Engineer: An aspartate near the target's C-terminus sits between two arginines of our nanobody. The target is a helix-turn-helix type 3 domain protein from Candidatus Magnetomorum sp. HK-1.

Target sequence: MTSAQIQYELKRKGVSQKDIAKRCDVSATTISKVINHSMISHRIMKAIANAIDKDYKSVFSDYYENSV

Starting nanobody: QVQLVESGGGVVQPGRSLRLSCAASGSTSSIVDMGWYRQAPGKQRELVASIIVRSGRINYADSVKGRFTISRDNSKNTMYLQMNSLKPEDTAVYYCYARVAIRIGPDMYLPENYWGQGTQVTVSS

In silico complex, binder last:
């Protein structure tokens, strides 16, 4: 998913990046960087995908092998 | 650190084919994606084709779809661009690139871009 698509889904779910940052014990800037593909973290990518109720391998597909 | 070595450029007539190669060496296990950009005189550098290493997902610029094919030899960390039905508009310097995940901590990585030196492709009658 693009950064814009992820941000749209977060807004639709009523979840802020600050909320995710608190749950992950990182800065809101770190969450923004992962959403924008400026930083890579599997733990944070999973937390973001969970917040929008989607599979993390689908949301951040660039970093994971396809299911065969 | 990743090093990229390009080959296969040249001068060809319209409608002919060329195959570009890009050999990656160094810390190649950390490559996220590889691909080709091109830059024609007086124009901005543009994406031609890319491949995501882990998923195998491929993207093409609309201008090359159906004519160009990107592939990768997993055993040699070598990427190829098969360019068929070449047009004068394809004339450019072609750059190989790789985006590499640089580890900065436990489960934390920064992407960094590496570029080849470029290879000239000229399509002219």
């Amino acid at each position: 998913m693009t950064s814009a698509q992820i941000q749209y889904e977060l807004k639709r779910k009523g979840v802020s990046q600050k909320d995710i940052a608190k749950r992950c014990d990182v800065s809101a800037t770190t969450i923004s960087k992962v959403i924008n593909h400026s930083m890579i973290s599997h733990r944070i990518m999973k937390a973001i995908a969970n917040a929008i109720d989607k599979d993390y391998k689908s949301v951040f597909s660039d970093y994971y092998e396809n299911s065969v | 650190q990743v090093q990229l070595v390009e080959s296969g450029g040249g001068v060809v007539q319209p409608g002919r084919s060329l195959r570009l190669s890009c050999a990656a060496s160094g810390s190649t296990s950390s490559i996220v994606d590889m691909g080709w950009y091109r830059q024609a005189p007086g124009k901005q550098r543009e994406l031609v084709a890319s491949i995501i290493v882990r998923s195998g997902r491929i993207n093409y610029a609309d201008s090359v779809k159906g004519r160009f094919t990107i592939s990768r030899d997993n055993s040699k960390n070598t990427m190829y661009l098969q360019m068929n039905s070449l047009k004068p508009e394809d004339t450019a310097v072609y750059y190989c690139y790789a985006r590499v995940a640089i580890r900065i901590g436990p489960d934390m990585y920064l992407p960094e871009n590496y570029w080849g030196q470029g290879t000239q492709v000229t399509v002219s009658s």

How do they meet?

Analyst: That aspartate, D62, forms salt bridges with binder R57 and R99, while CDR3 runs along target residues S38 to R43. Numbering is sequential along each chain, without an antibody scheme. Every structure and outcome here is computed rather than measured.

Engineer: How does the V32K mutant bind compared with the starting design?

Analyst: It is predicted to bind more weakly. V32, in CDR1, rests against target Y63, and the lysine mutant cannot be placed reliably. A long, charged side chain probably suits this small nonpolar contact poorly. The start remains the running best, the design on which each edit is made.

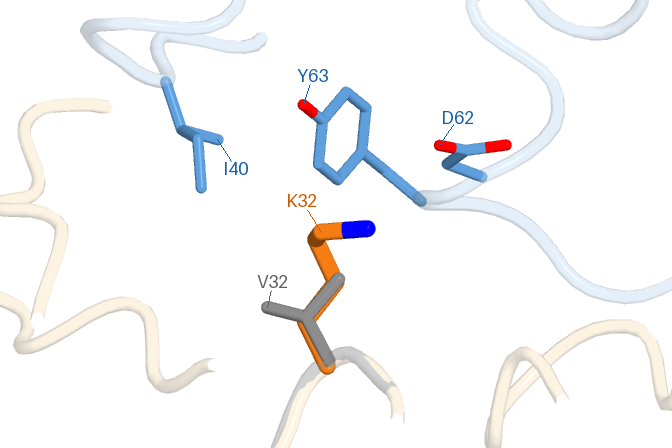
V32K overlaid on the earlier pose, with the old side chain gray, the new one orange and target I40, D62 and Y63 blue. These views use one predicted model apiece and draw its polar contacts as dashes; the text follows the consensus of the predictions, so the two can differ.

Engineer: Consider Y109R. Does it raise, lower or preserve binding?

Analyst: It lowers predicted binding sharply. Y109, in CDR3, lies against target I40, and their backbones share a hydrogen bond. Arginine could keep that bond, yet no dependable arrangement emerges, suggesting that the ring matters.

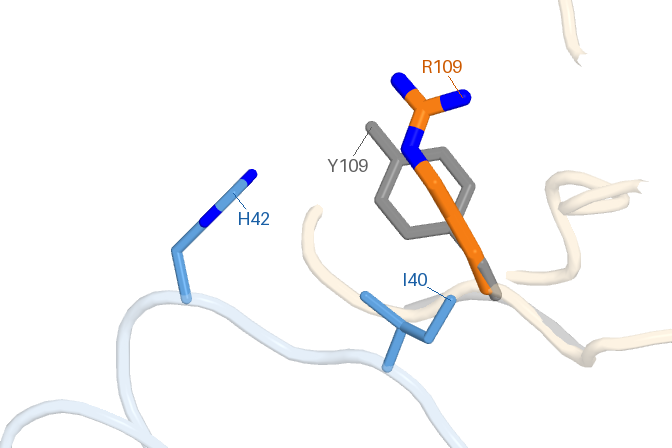
Y109R beside target I40 and H42.

Engineer: Where does R99V rank against the running best?

Analyst: Far below it in predicted binding. Valine cannot make the salt bridge from CDR3's R99 to target D62, and the binder's placement becomes uncertain. Arginine's reach and polar tip may both be missed.

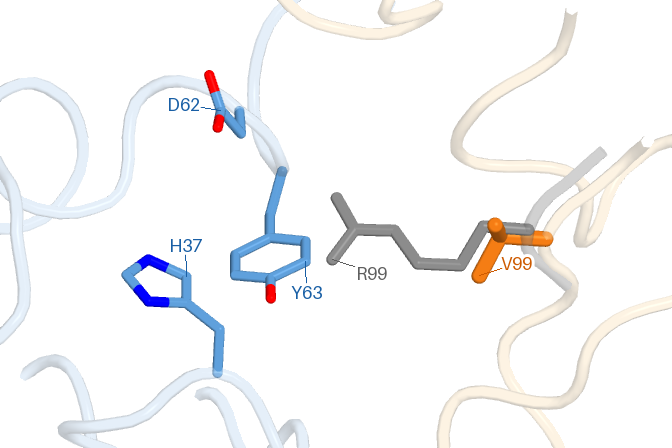
R99V with target H37, D62 and Y63.

Engineer: Characterise the outcome of R57Y.

Analyst: Modelled binding is badly impaired. R57, in CDR2, supplies the other salt bridge to target D62. The mutant has no clear docking position, plausibly because neutral tyrosine cannot balance the carboxylate's charge.

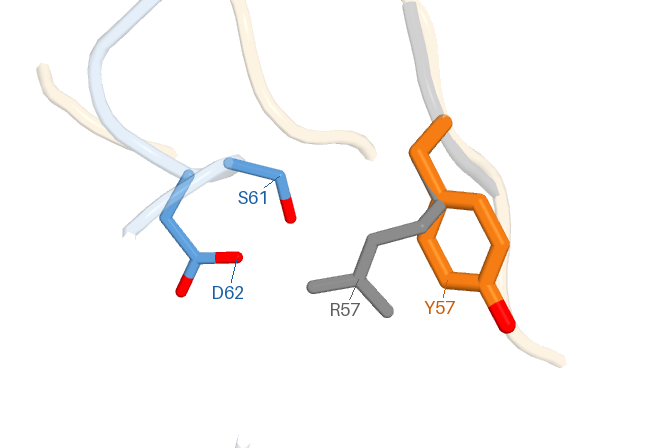
R57Y overlaid on the earlier pose, near target S61 and D62.

Engineer: Does R99M bring stronger binding than the running best?

Analyst: No, binding is expected to weaken greatly. The bridge to target D62 is again impossible, and the complex is poorly defined. Methionine is long and flexible, so length alone seems insufficient without a charged, hydrogen-bonding tip.

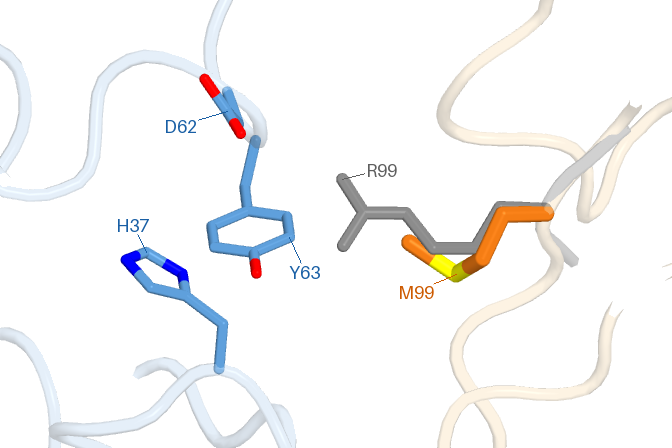
R99M superimposed on the earlier pose, with target H37, D62 and Y63.

Engineer: Pick the word for V32G: stronger or weaker?

Analyst: Weaker, by a wide predicted margin, with no trustworthy placement. Glycine removes the side chain that meets target Y63 and may loosen CDR1. Together with the lysine mutant, this suggests a preference for compact nonpolar bulk.

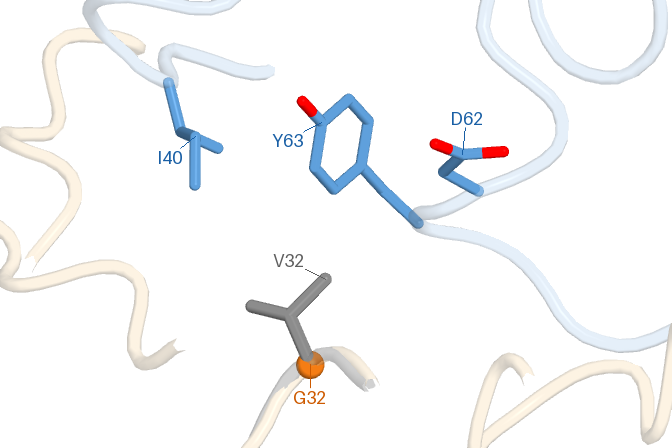
V32G overlaid on the earlier pose, with target I40, D62 and Y63.

Engineer: Describe how the R54E mutant binds compared with the running best.

Analyst: Far more weakly, the prediction says. R54, in CDR2, lies against target Y63 and Y64, and arginine generally pairs well with aromatic rings. Glutamate leaves the docking unresolved, and its charge may be repelled by nearby target D62 and E65.

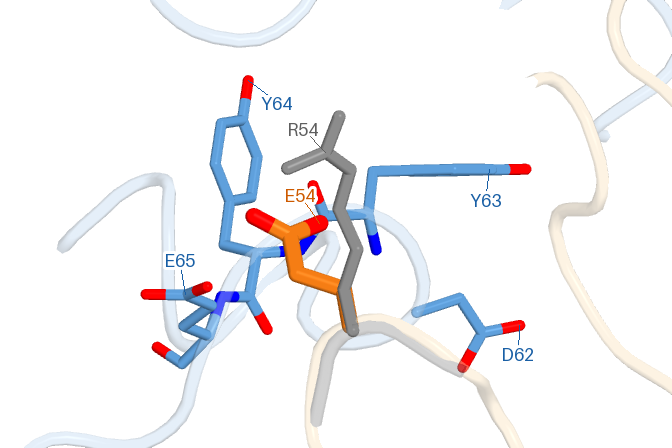
R54E beside target D62, Y63, Y64 and E65.

Engineer: Does R54D raise, lower or preserve binding?

Analyst: It lowers computed binding steeply, and no credible fit appears. Aspartate is also negative and shorter still, so it probably cannot replace arginine across the two target tyrosines.

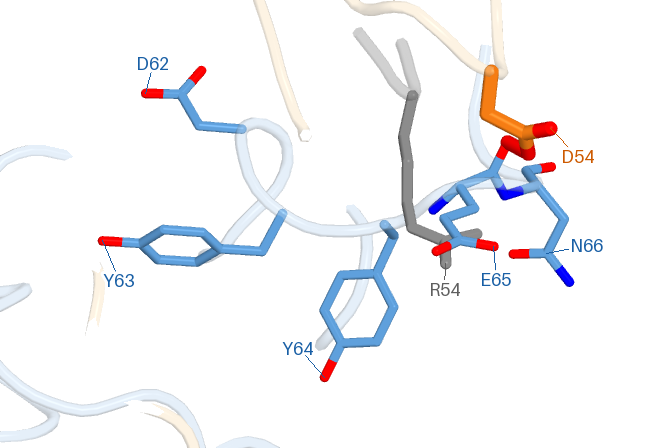
R54D with target residues D62 through N66.

Engineer: How should Y109N be ranked against the running best?

Analyst: Far below it in modelled binding, with its position in doubt. A small polar amide likely covers hydrophobic target I40 much less well than the tyrosine ring does.

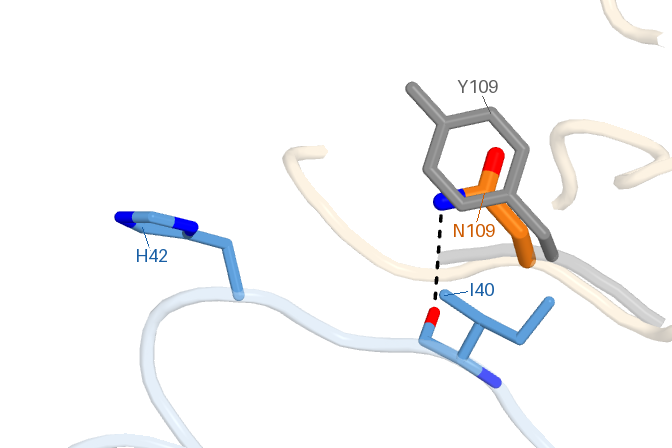
Y109N near target I40 and H42.

Engineer: What is the binding outcome of R54S?

Analyst: Severely impaired, as predicted from a complex of uncertain geometry. Serine is neutral, so repulsion cannot explain every loss at this position. The likelier common cause is losing arginine's long, positive side chain against target Y63 and Y64.

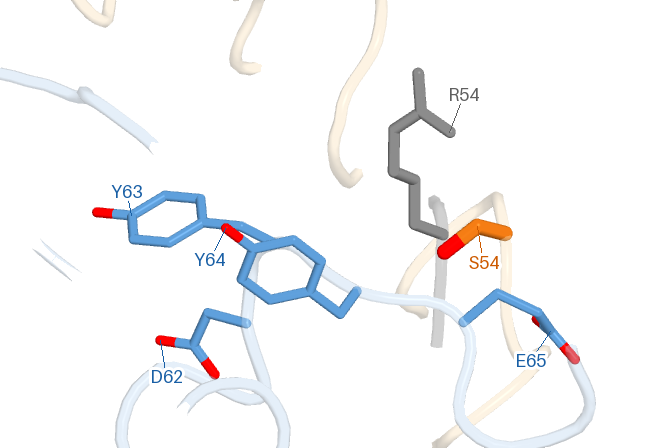
R54S beside target D62, Y63, Y64 and E65.

Engineer: Does L110P strengthen binding?

Analyst: No, predicted binding falls a long way. L110, in CDR3, touches target M39, whereas the mutant has no settled placement. Proline restricts the backbone and may distort the neighbouring hydrogen bond from binder Y109 to target I40.

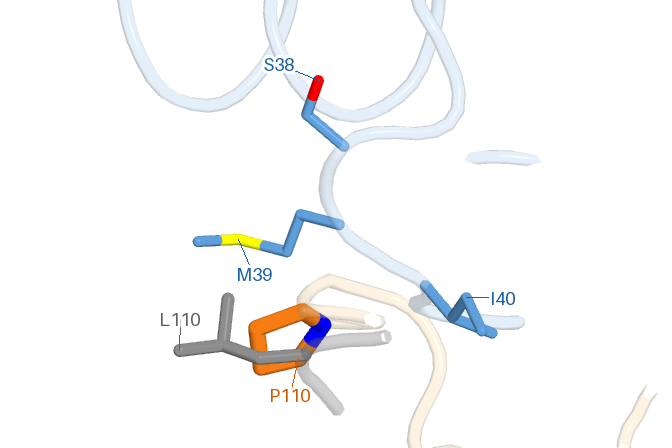
L110P overlaid on the earlier pose, with target S38, M39 and I40.

Engineer: Stronger or weaker for M108W?

Analyst: Weaker in the prediction. M108, in CDR3, contacts target M39. Tryptophan keeps that contact and reaches target V26, T30, S41 and I44, while binder V32 gains contact with target D62. These broader contacts do not explain the loss.

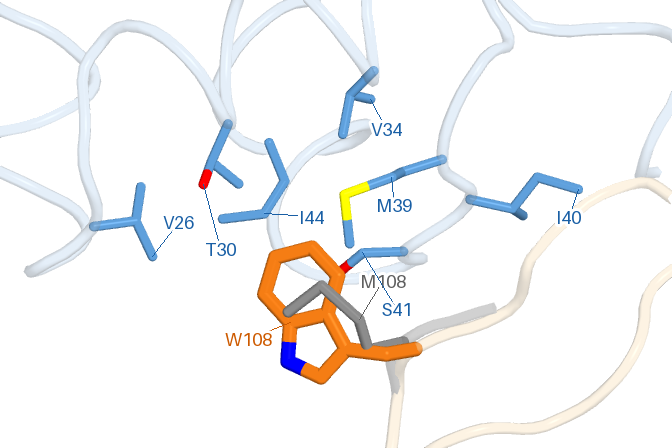
M108W among target V26, T30, M39, S41 and I44.

Engineer: How does the Y109K mutant compare with the running best?

Analyst: It is expected to bind much more weakly, and its contacts cannot be assigned reliably. Lysine, arginine and asparagine all replace the ring beside target I40 with a more polar group, which points to a need for broad nonpolar surface.

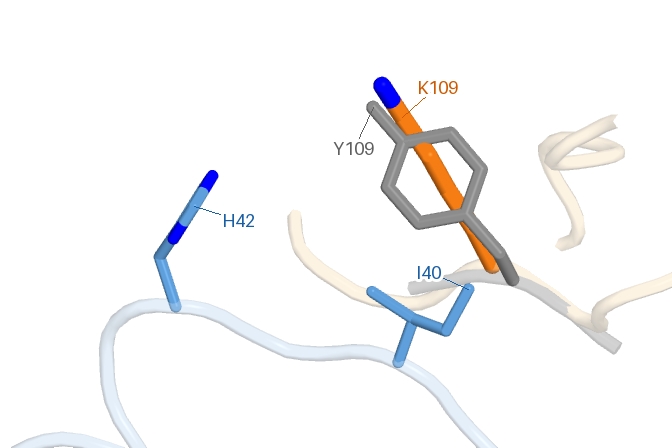
Y109K with target I40 and H42.

Engineer: Consider I52Q. Is binding raised, lowered or preserved?

Analyst: Predicted binding is raised, and this mutant becomes the running best. Both side chains contact target D62 from CDR2, but a polar amide is plausibly a better neighbour for a carboxylate. Binder S55 now also touches D62, and binder P111 reaches target I40. Binder R99 loses its salt bridge to D62, so that bridge appears dispensable in this design.

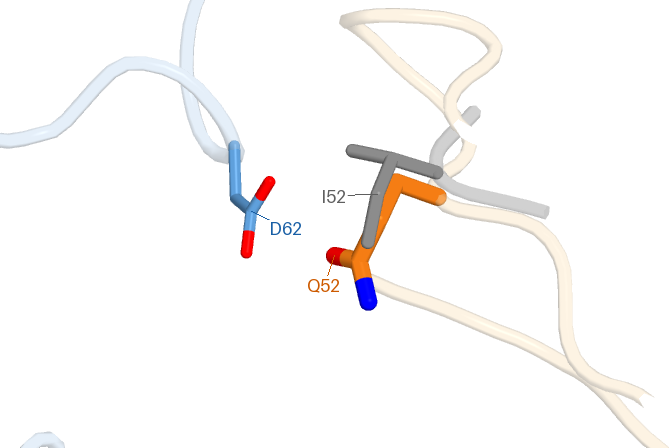
I52Q beside target D62.

Engineer: With I52Q carried forward, where does P111L rank against the running best?

Analyst: Above it in predicted binding, so the running best now carries both edits. Leucine keeps proline's CDR3 contacts with target S38 and I40 and adds a backbone-to-backbone hydrogen bond with S38. Proline lacks a backbone NH, so supplying one may extend the pairing between the chains. Binder R99 also gains a hydrogen bond to the backbone of target H37.

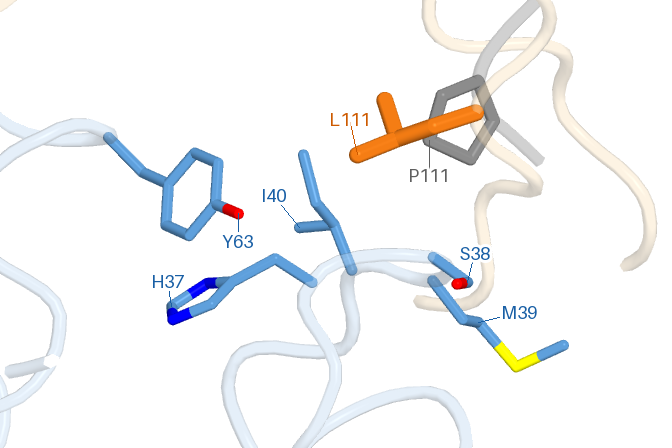
P111L with target H37, S38, M39, I40 and Y63.

Engineer: Characterise L111Y, made on that double mutant.

Analyst: Computed binding is heavily impaired. Leucine fits against target S38 and I40, but the tyrosine mutant finds no convincing position. Its rigid ring may be too large to let the backbones pair.

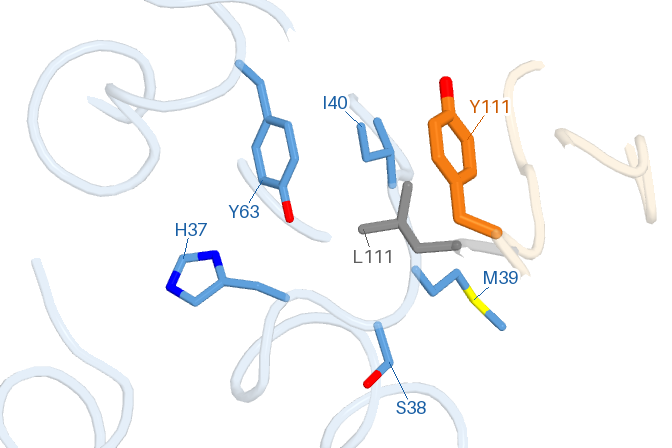
L111Y near target H37, S38, M39, I40 and Y63.

Engineer: Does L111W bring stronger binding than the running best?

Analyst: No, modelled binding weakens drastically, and leucine's contacts with target S38 and I40 give way to an uncertain arrangement. Both aromatic residues have a backbone NH, so their size or shape is the likely problem.

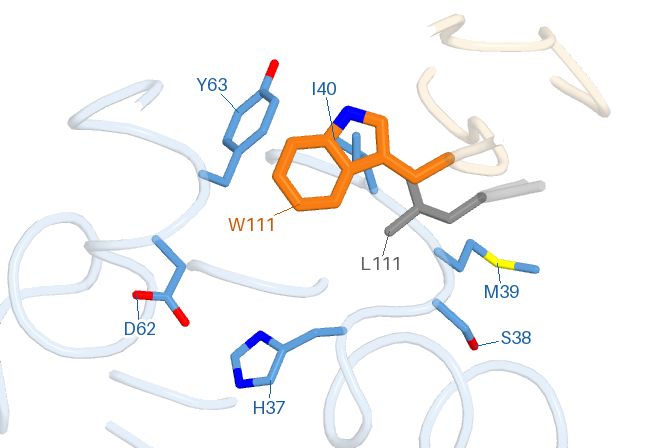
L111W with target H37, S38, M39, I40, D62 and Y63.

Engineer: Which design is best overall?

Analyst: I52Q/P111L, which is predicted to bind far better than the start and has a confidently modelled interface.

Final sequence: QVQLVESGGGVVQPGRSLRLSCAASGSTSSIVDMGWYRQAPGKQRELVASIQVRSGRINYADSVKGRFTISRDNSKNTMYLQMNSLKPEDTAVYYCYARVAIRIGPDMYLLENYWGQGTQVTVSS

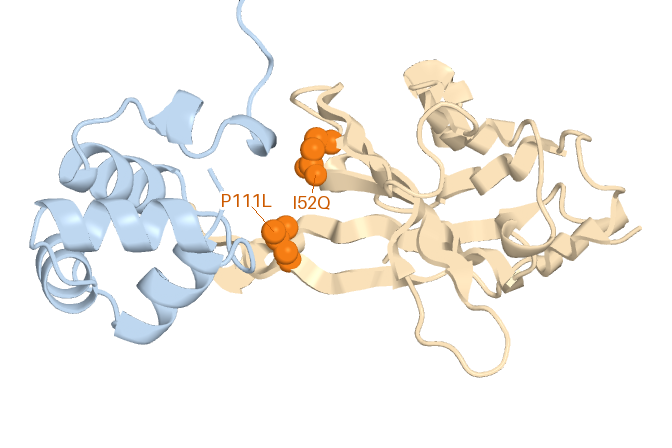
The final complex, with the target pale blue, the binder pale orange and the I52Q/P111L side chains as orange spheres.

Engineer: What does this target want from a binder?

Analyst: The predictions favor engaging two patches. Around target D62, they favor a positive R57 and a polar Q52 on the binder, with compact, nonpolar V32 against target Y63 and long, positive R54 across Y63 and Y64.

Along the target's H37 to S41 loop, they favor a CDR3 that pairs backbone to backbone, with aromatic Y109 at target I40 and aliphatic L111 at target S38. Binder R99 ends up bonded to the backbone of target H37, though its replacements are only compared in the starting design. M108 is preferred to tryptophan beside target M39. Binder D107 hydrogen-bonds to target S41, H42 and R43, but no mutant tests its importance.

In the binder, the predictions argue against glycine or lysine at 32, acidic or small residues at 54, removing the charge at 57 or 99, polar replacements for the ring at 109, proline at 110 or 111, and large aromatics at 111.